Side-chain requirements for a minibinder against an acyl-CoA thioesterase

A surface that mixes exposed strand backbone, hydrophobic side chains and charges of both signs poses a particular problem: a binder must cover the nonpolar groups while replacing the water it strips from the polar ones. The target here, an acyl-CoA thioesterase from Pseudomonadota, presents such a site to a helical minibinder of 69 residues.

Target sequence: MTEARMTEIVFPDHTNHLGTLFGGQALAWMDKAAFVAASRYARRTVVTARSEQIDFHTAVPKGALVELVARVVEVGRTSMQVEVEMRKEDLLTGASELATRGRFTMIALDAGGRPTPVPALP

Starting binder sequence: SYLERRMYRLIRQVLREQGVEASDEEVRKVAAVFANNKTLRRSFEDQVEHGDFDPALHLFLTMLRYLGQ

In the starting design, binder helix 3 lies across target strand residues R5, M6, T7, L65 and E67 and reaches target E89 and R40. Binder helix 4 meets target E8, I9, F11, D13 and L91. All structures and outcomes are computed, not measured, and reflect how a structure prediction model rates each interface. Every variant is an edit of the best binder so far, called the parent, and is compared with it.

D52E leaves the prediction essentially unchanged. The longer acid preserves this loop position's salt bridge to target R40, although binder Y66 and Q69 lose their contacts with target I9 and F11, respectively. The edit is not retained.

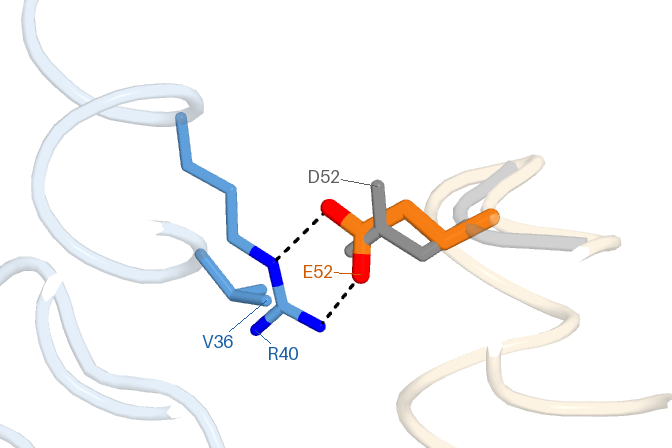
D52E beside target V36 and R40, with the old side chain in gray, the new one in orange and target residues in blue. These views use one predicted model apiece and draw its polar contacts as dashes; some don't hold up in repeat predictions, and the text doesn't count them.

R65Y is predicted to destabilize the complex severely. The arginine, in helix 4, rests against target F11 and pairs with target D13. Tyrosine cannot supply that charge, which may contribute, but the variant has no reliable binding geometry to examine.

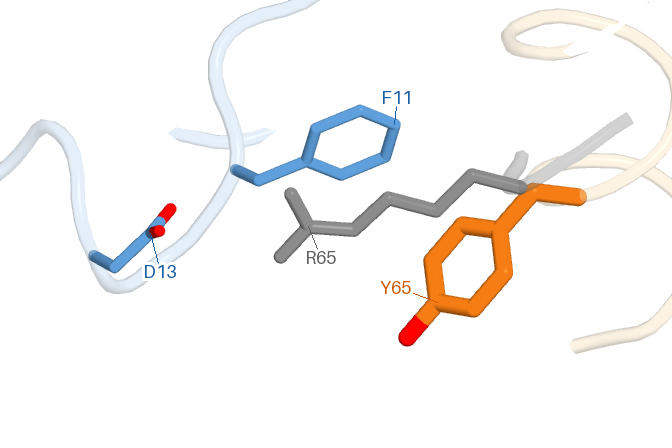
R65Y with target F11 and D13.

T39V is strongly disfavored by the calculation. In helix 3, the threonine lies against target L65 and E67 and hydrogen-bonds to target E89. Valine has nearly the same shape, yet the model can no longer place the binder with confidence, suggesting that the hydroxyl is important.

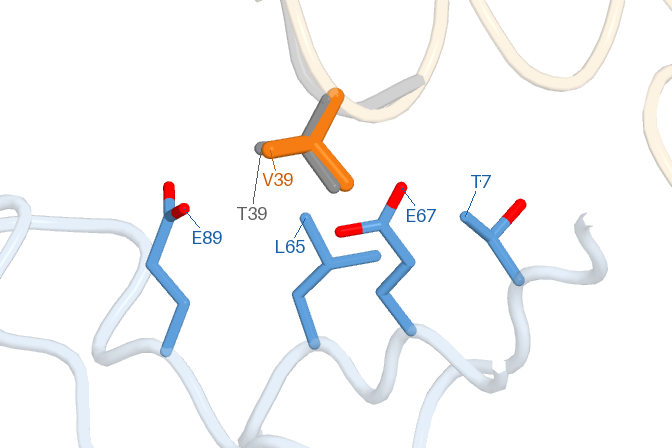
T39V among target T7, L65, E67 and E89.

With D46E, the modelled interface deteriorates. The helix 3 aspartate both hydrogen-bonds to the backbone of target R5 and forms a salt bridge with target R40. Glutamate pairs with both arginines but gives up the backbone bond, and binder S43 loses contact with target R5. Added charge pairing apparently cannot replace a well-positioned hydrogen bond.

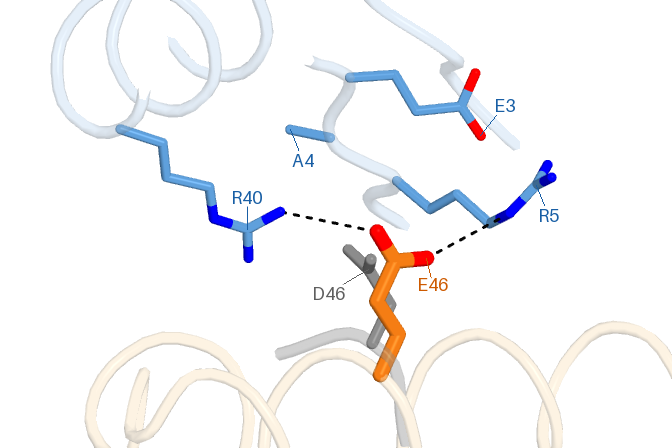
D46E with target E3, A4, R5 and R40.

M63L comes out ahead in the prediction and becomes the parent. Methionine in helix 4 sits against target I9, which leucine only grazes, while binder L40 gains a contact with target T7. The shorter, less flexible side chain may let neighboring helix 3 settle more closely onto the strand.

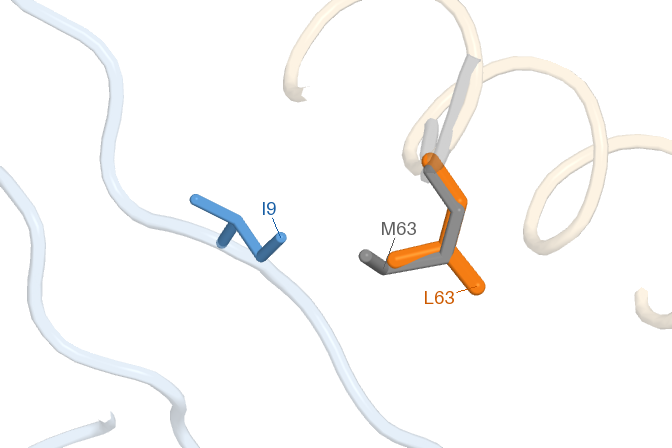
M63L next to target I9.

S43Q underperforms the new parent by a wide margin in silico. The helix 3 serine sits close against the target strand from R5 to T7, and with glutamine no dependable arrangement emerges. There is probably too little room here for the longer side chain.

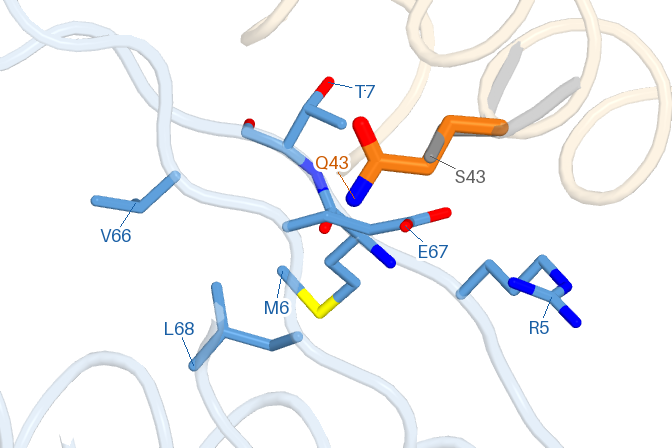
S43Q superimposed on the parent's pose, with target R5, M6, T7, V66, E67 and L68.

H50W comes out behind in the prediction. Histidine in helix 3 leans on target R40, while tryptophan reaches target R43 as well, but binder S43 loses its contact with target R5. Although aromatic rings often pair well with arginine, this larger one may disturb the seating of the helix.

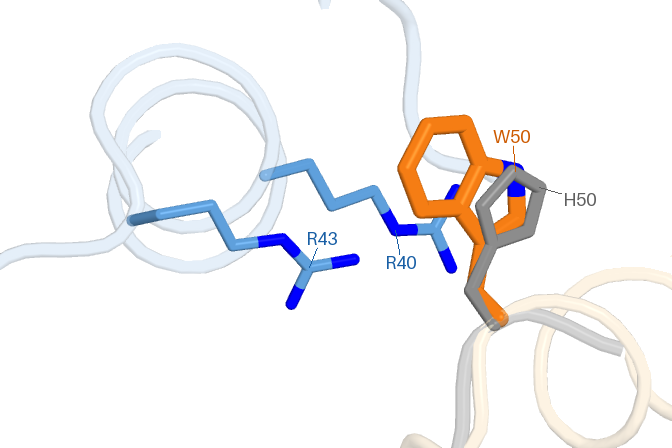
H50W with target R40 and R43.

For D52Y, the calculation predicts a large destabilization. The loop loses the charge that pairs with target R40, and the binder's placement becomes uncertain. Since glutamate is tolerated here, negative charge seems to matter more than exact length, though the bulk of the ring may also count.

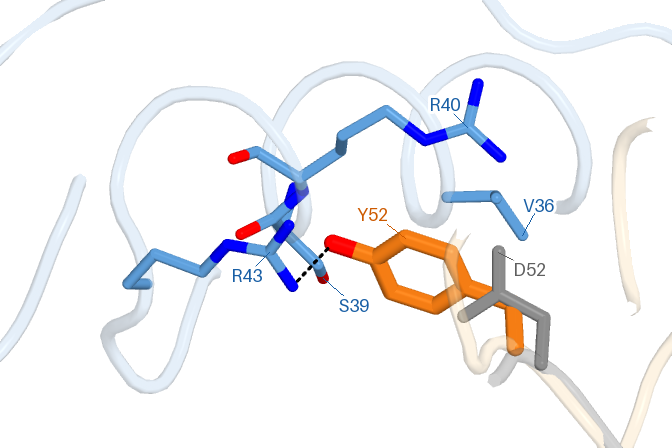
D52Y near target V36, S39, R40 and R43.

H50N performs on a par with the parent in silico and is not adopted. Asparagine lies against target R40 as histidine does. Taken with the tryptophan result, this suggests that a modest polar side chain suffices and that no ring is needed.

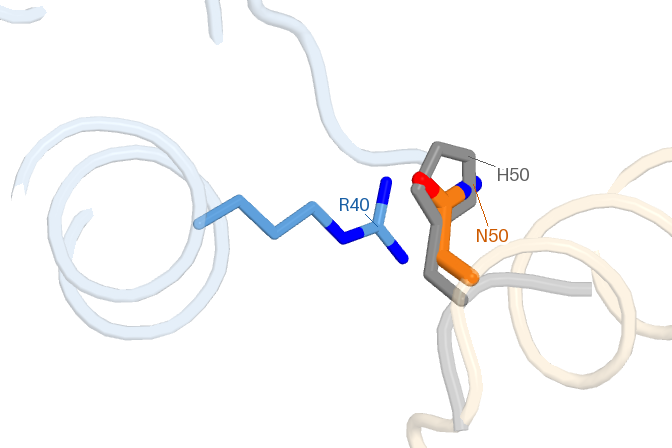
H50N beside target R40.

R42F is disfavored by the calculation. The helix 3 arginine lies against target R5, despite their like charges, and forms a salt bridge with target E67. Phenylalanine removes the repulsion but makes no lasting contact, and binder S43 and D46 also lose their interactions with target R5. The arginine's contacts thus appear to outweigh its electrostatic cost.

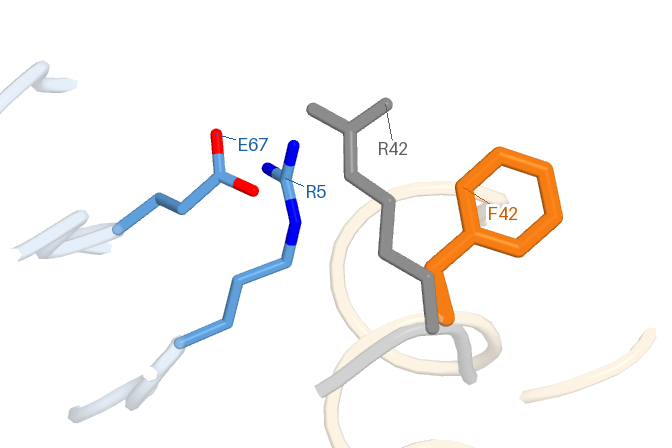
R42F with target R5 and E67.

Q18E makes no appreciable difference to the modelled interface, and the parent stands. Neither residue at this helix 1 position consistently touches the target, which fits the neutral result.

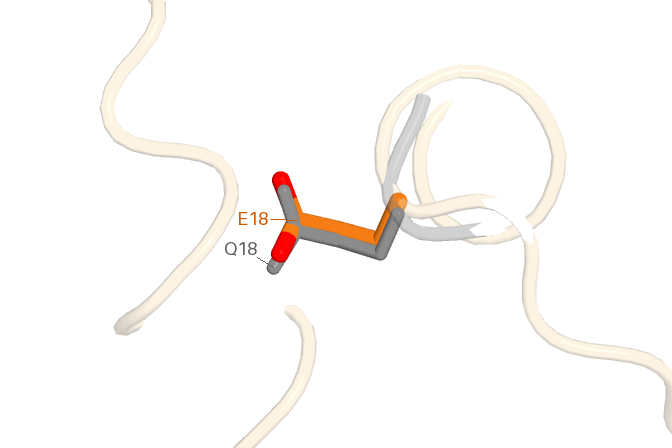
Q18E, with no target residue near enough to be drawn.

R65Y, now made in the parent carrying M63L, again falls far behind in the prediction. Where arginine engages target F11 and D13, tyrosine yields no trustworthy model of the complex, so the nearby leucine does not make it acceptable.

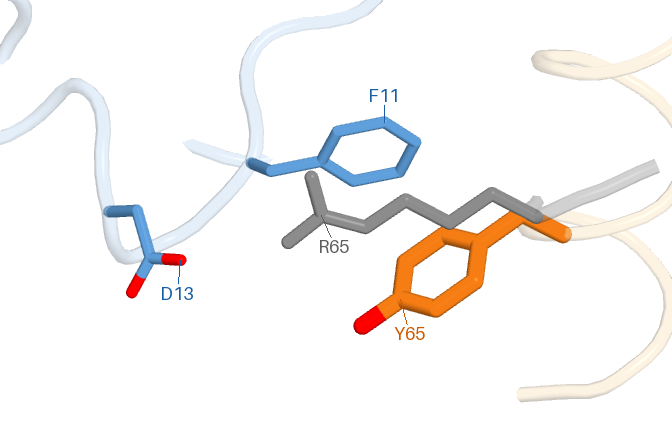
The R65Y edit alongside target F11 and D13.

P55I is predicted to stabilize the complex and is carried forward with M63L. Proline, near the start of helix 4, only brushes target V36, whereas isoleucine rests against target K32. The methylene groups of lysine offer a nonpolar surface, and the gain plausibly comes from reaching it, although replacing proline also changes the backbone's constraints.

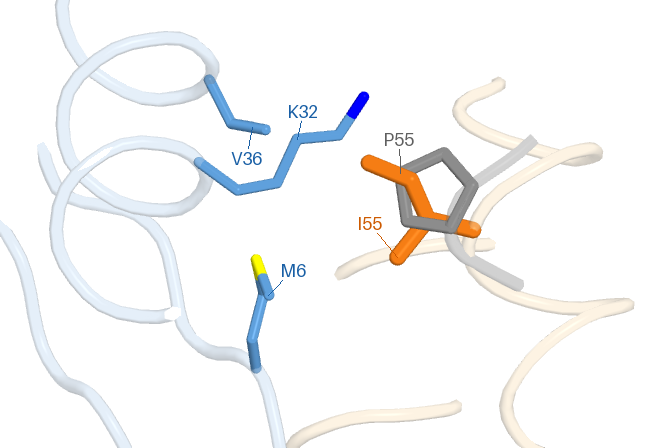
P55I with target M6, K32 and V36.

D54E is neutral in the calculation relative to this new parent and is not kept. Neither acid at this helix 4 position holds a contact with the target. Binder S43 loses touch with target R5 without evident cost, a caution against blaming that loss alone in other variants.

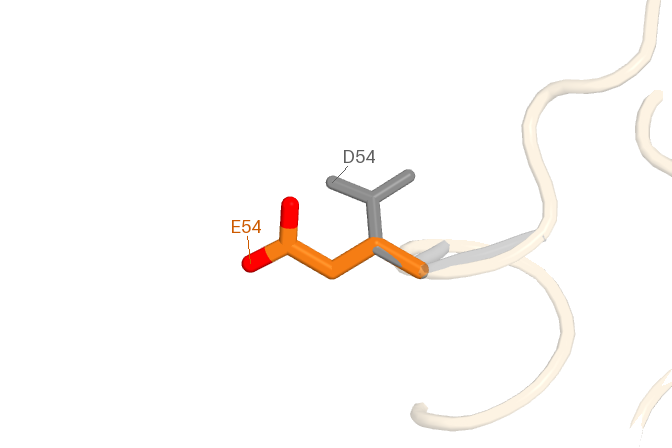
D54E, with no target residue within drawing distance.

R65V underperforms in silico. Valine maintains the contact with target F11 but cannot form the salt bridge to target D13. Because the other contacts persist, this variant points more directly than tyrosine to a contribution from the charge pair.

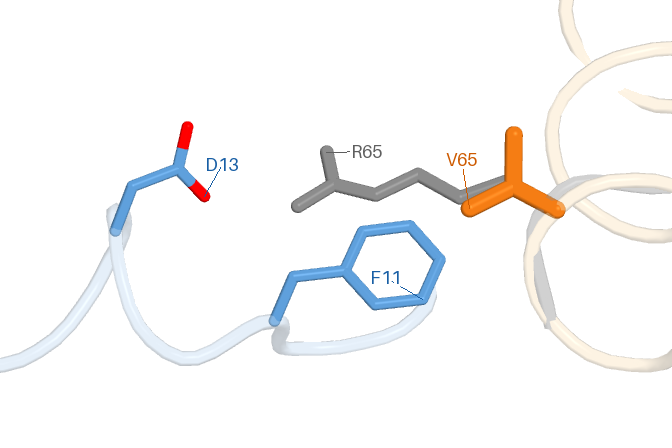
R65V beside target F11 and D13.

The modelled interface deteriorates sharply with L40Y. Leucine in helix 3 fits against target T7 and L65. Tyrosine keeps these contacts and adds target I9, but the hydrogen bond from binder N37 to target E89 disappears. The larger ring may wedge the adjoining binder loop away from its partner.

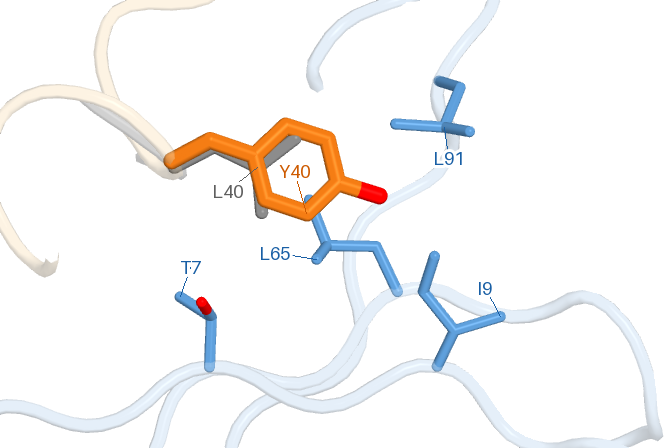
L40Y among target T7, I9, L65 and L91.

T39K comes out far behind in the prediction. Lysine forms salt bridges with target E67 and E89 and lies along the latter, replacing threonine's hydrogen bond and its close fit against target L65 and E67. Binder L59 gains contact with target T7, but binder N37 releases target E89, and binder R42 loses its packing with target R5 and its salt bridge to target E67. The long cation seems to win its partners at its neighbors' expense.

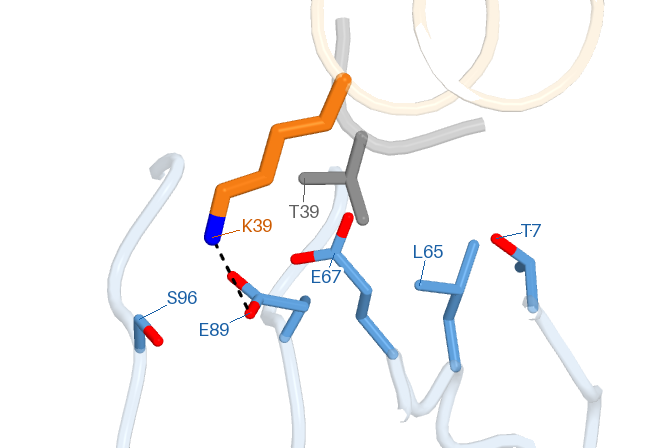
T39K with target T7, L65, E67, E89 and S96.

T39R is heavily disfavored by the calculation. Like lysine, arginine trades threonine's contacts for salt bridges to target E67 and E89, and binder L59 meets target T7. Binder N37 again loses its hydrogen bond, and binder R42 parts from target R5. Together, the edits at this position imply a need for a side chain that is both compact and able to hydrogen-bond.

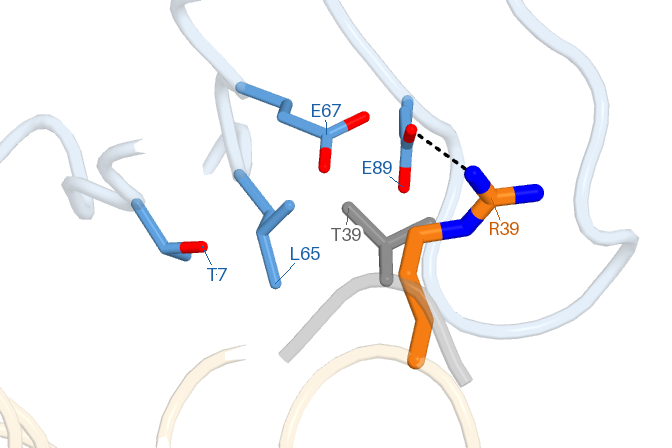
T39R with target T7, L65, E67 and E89.

The best design overall is M63L/P55I, which far outperforms the starting binder in silico and has a confidently predicted interface.

Final binder sequence: SYLERRMYRLIRQVLREQGVEASDEEVRKVAAVFANNKTLRRSFEDQVEHGDFDIALHLFLTLLRYLGQ

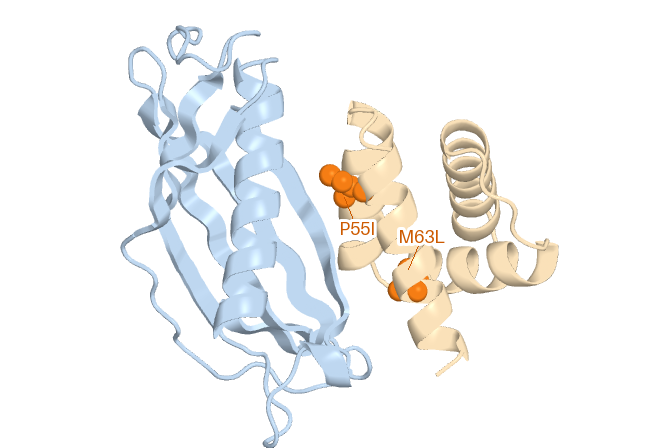
The whole final complex, with the target in pale blue, the binder in pale orange and the side chains changed by M63L/P55I as orange spheres.

The predictions favor a binder whose helix 3 sits close against the target strands. This calls for a small hydroxyl residue at binder position 39, joining binder N37 in hydrogen bonding to target E89, a leucine-sized group at 40 against target T7 and L65, and a small side chain at 43. Aspartate is preferred at binder position 46, where it reaches both the backbone of target R5 and the side chain of target R40. The other favored charges on the binder are arginine at 42 for target E67, either acid at 52 for target R40, and arginine at 65 for target D13, while histidine or asparagine serves at 50.

On binder helix 4, the predictions favor branched aliphatic residues, with isoleucine at 55 against target K32 and leucine at 63 near target I9. Binder Q47 and H58 hydrogen-bond to the target R5 backbone and target E8, respectively, and binder T62 and Y66 cover target I9 and F11, although no variant tests these positions. The changes to avoid, by the same calculations, are large aromatics at binder positions 40, 42, 50, 52 and 65, longer side chains at 39, 43 and 46, and removal of the hydroxyl at 39 or of an established salt bridge. On this surface, a new contact is not expected to help if it costs a well-placed hydrogen bond.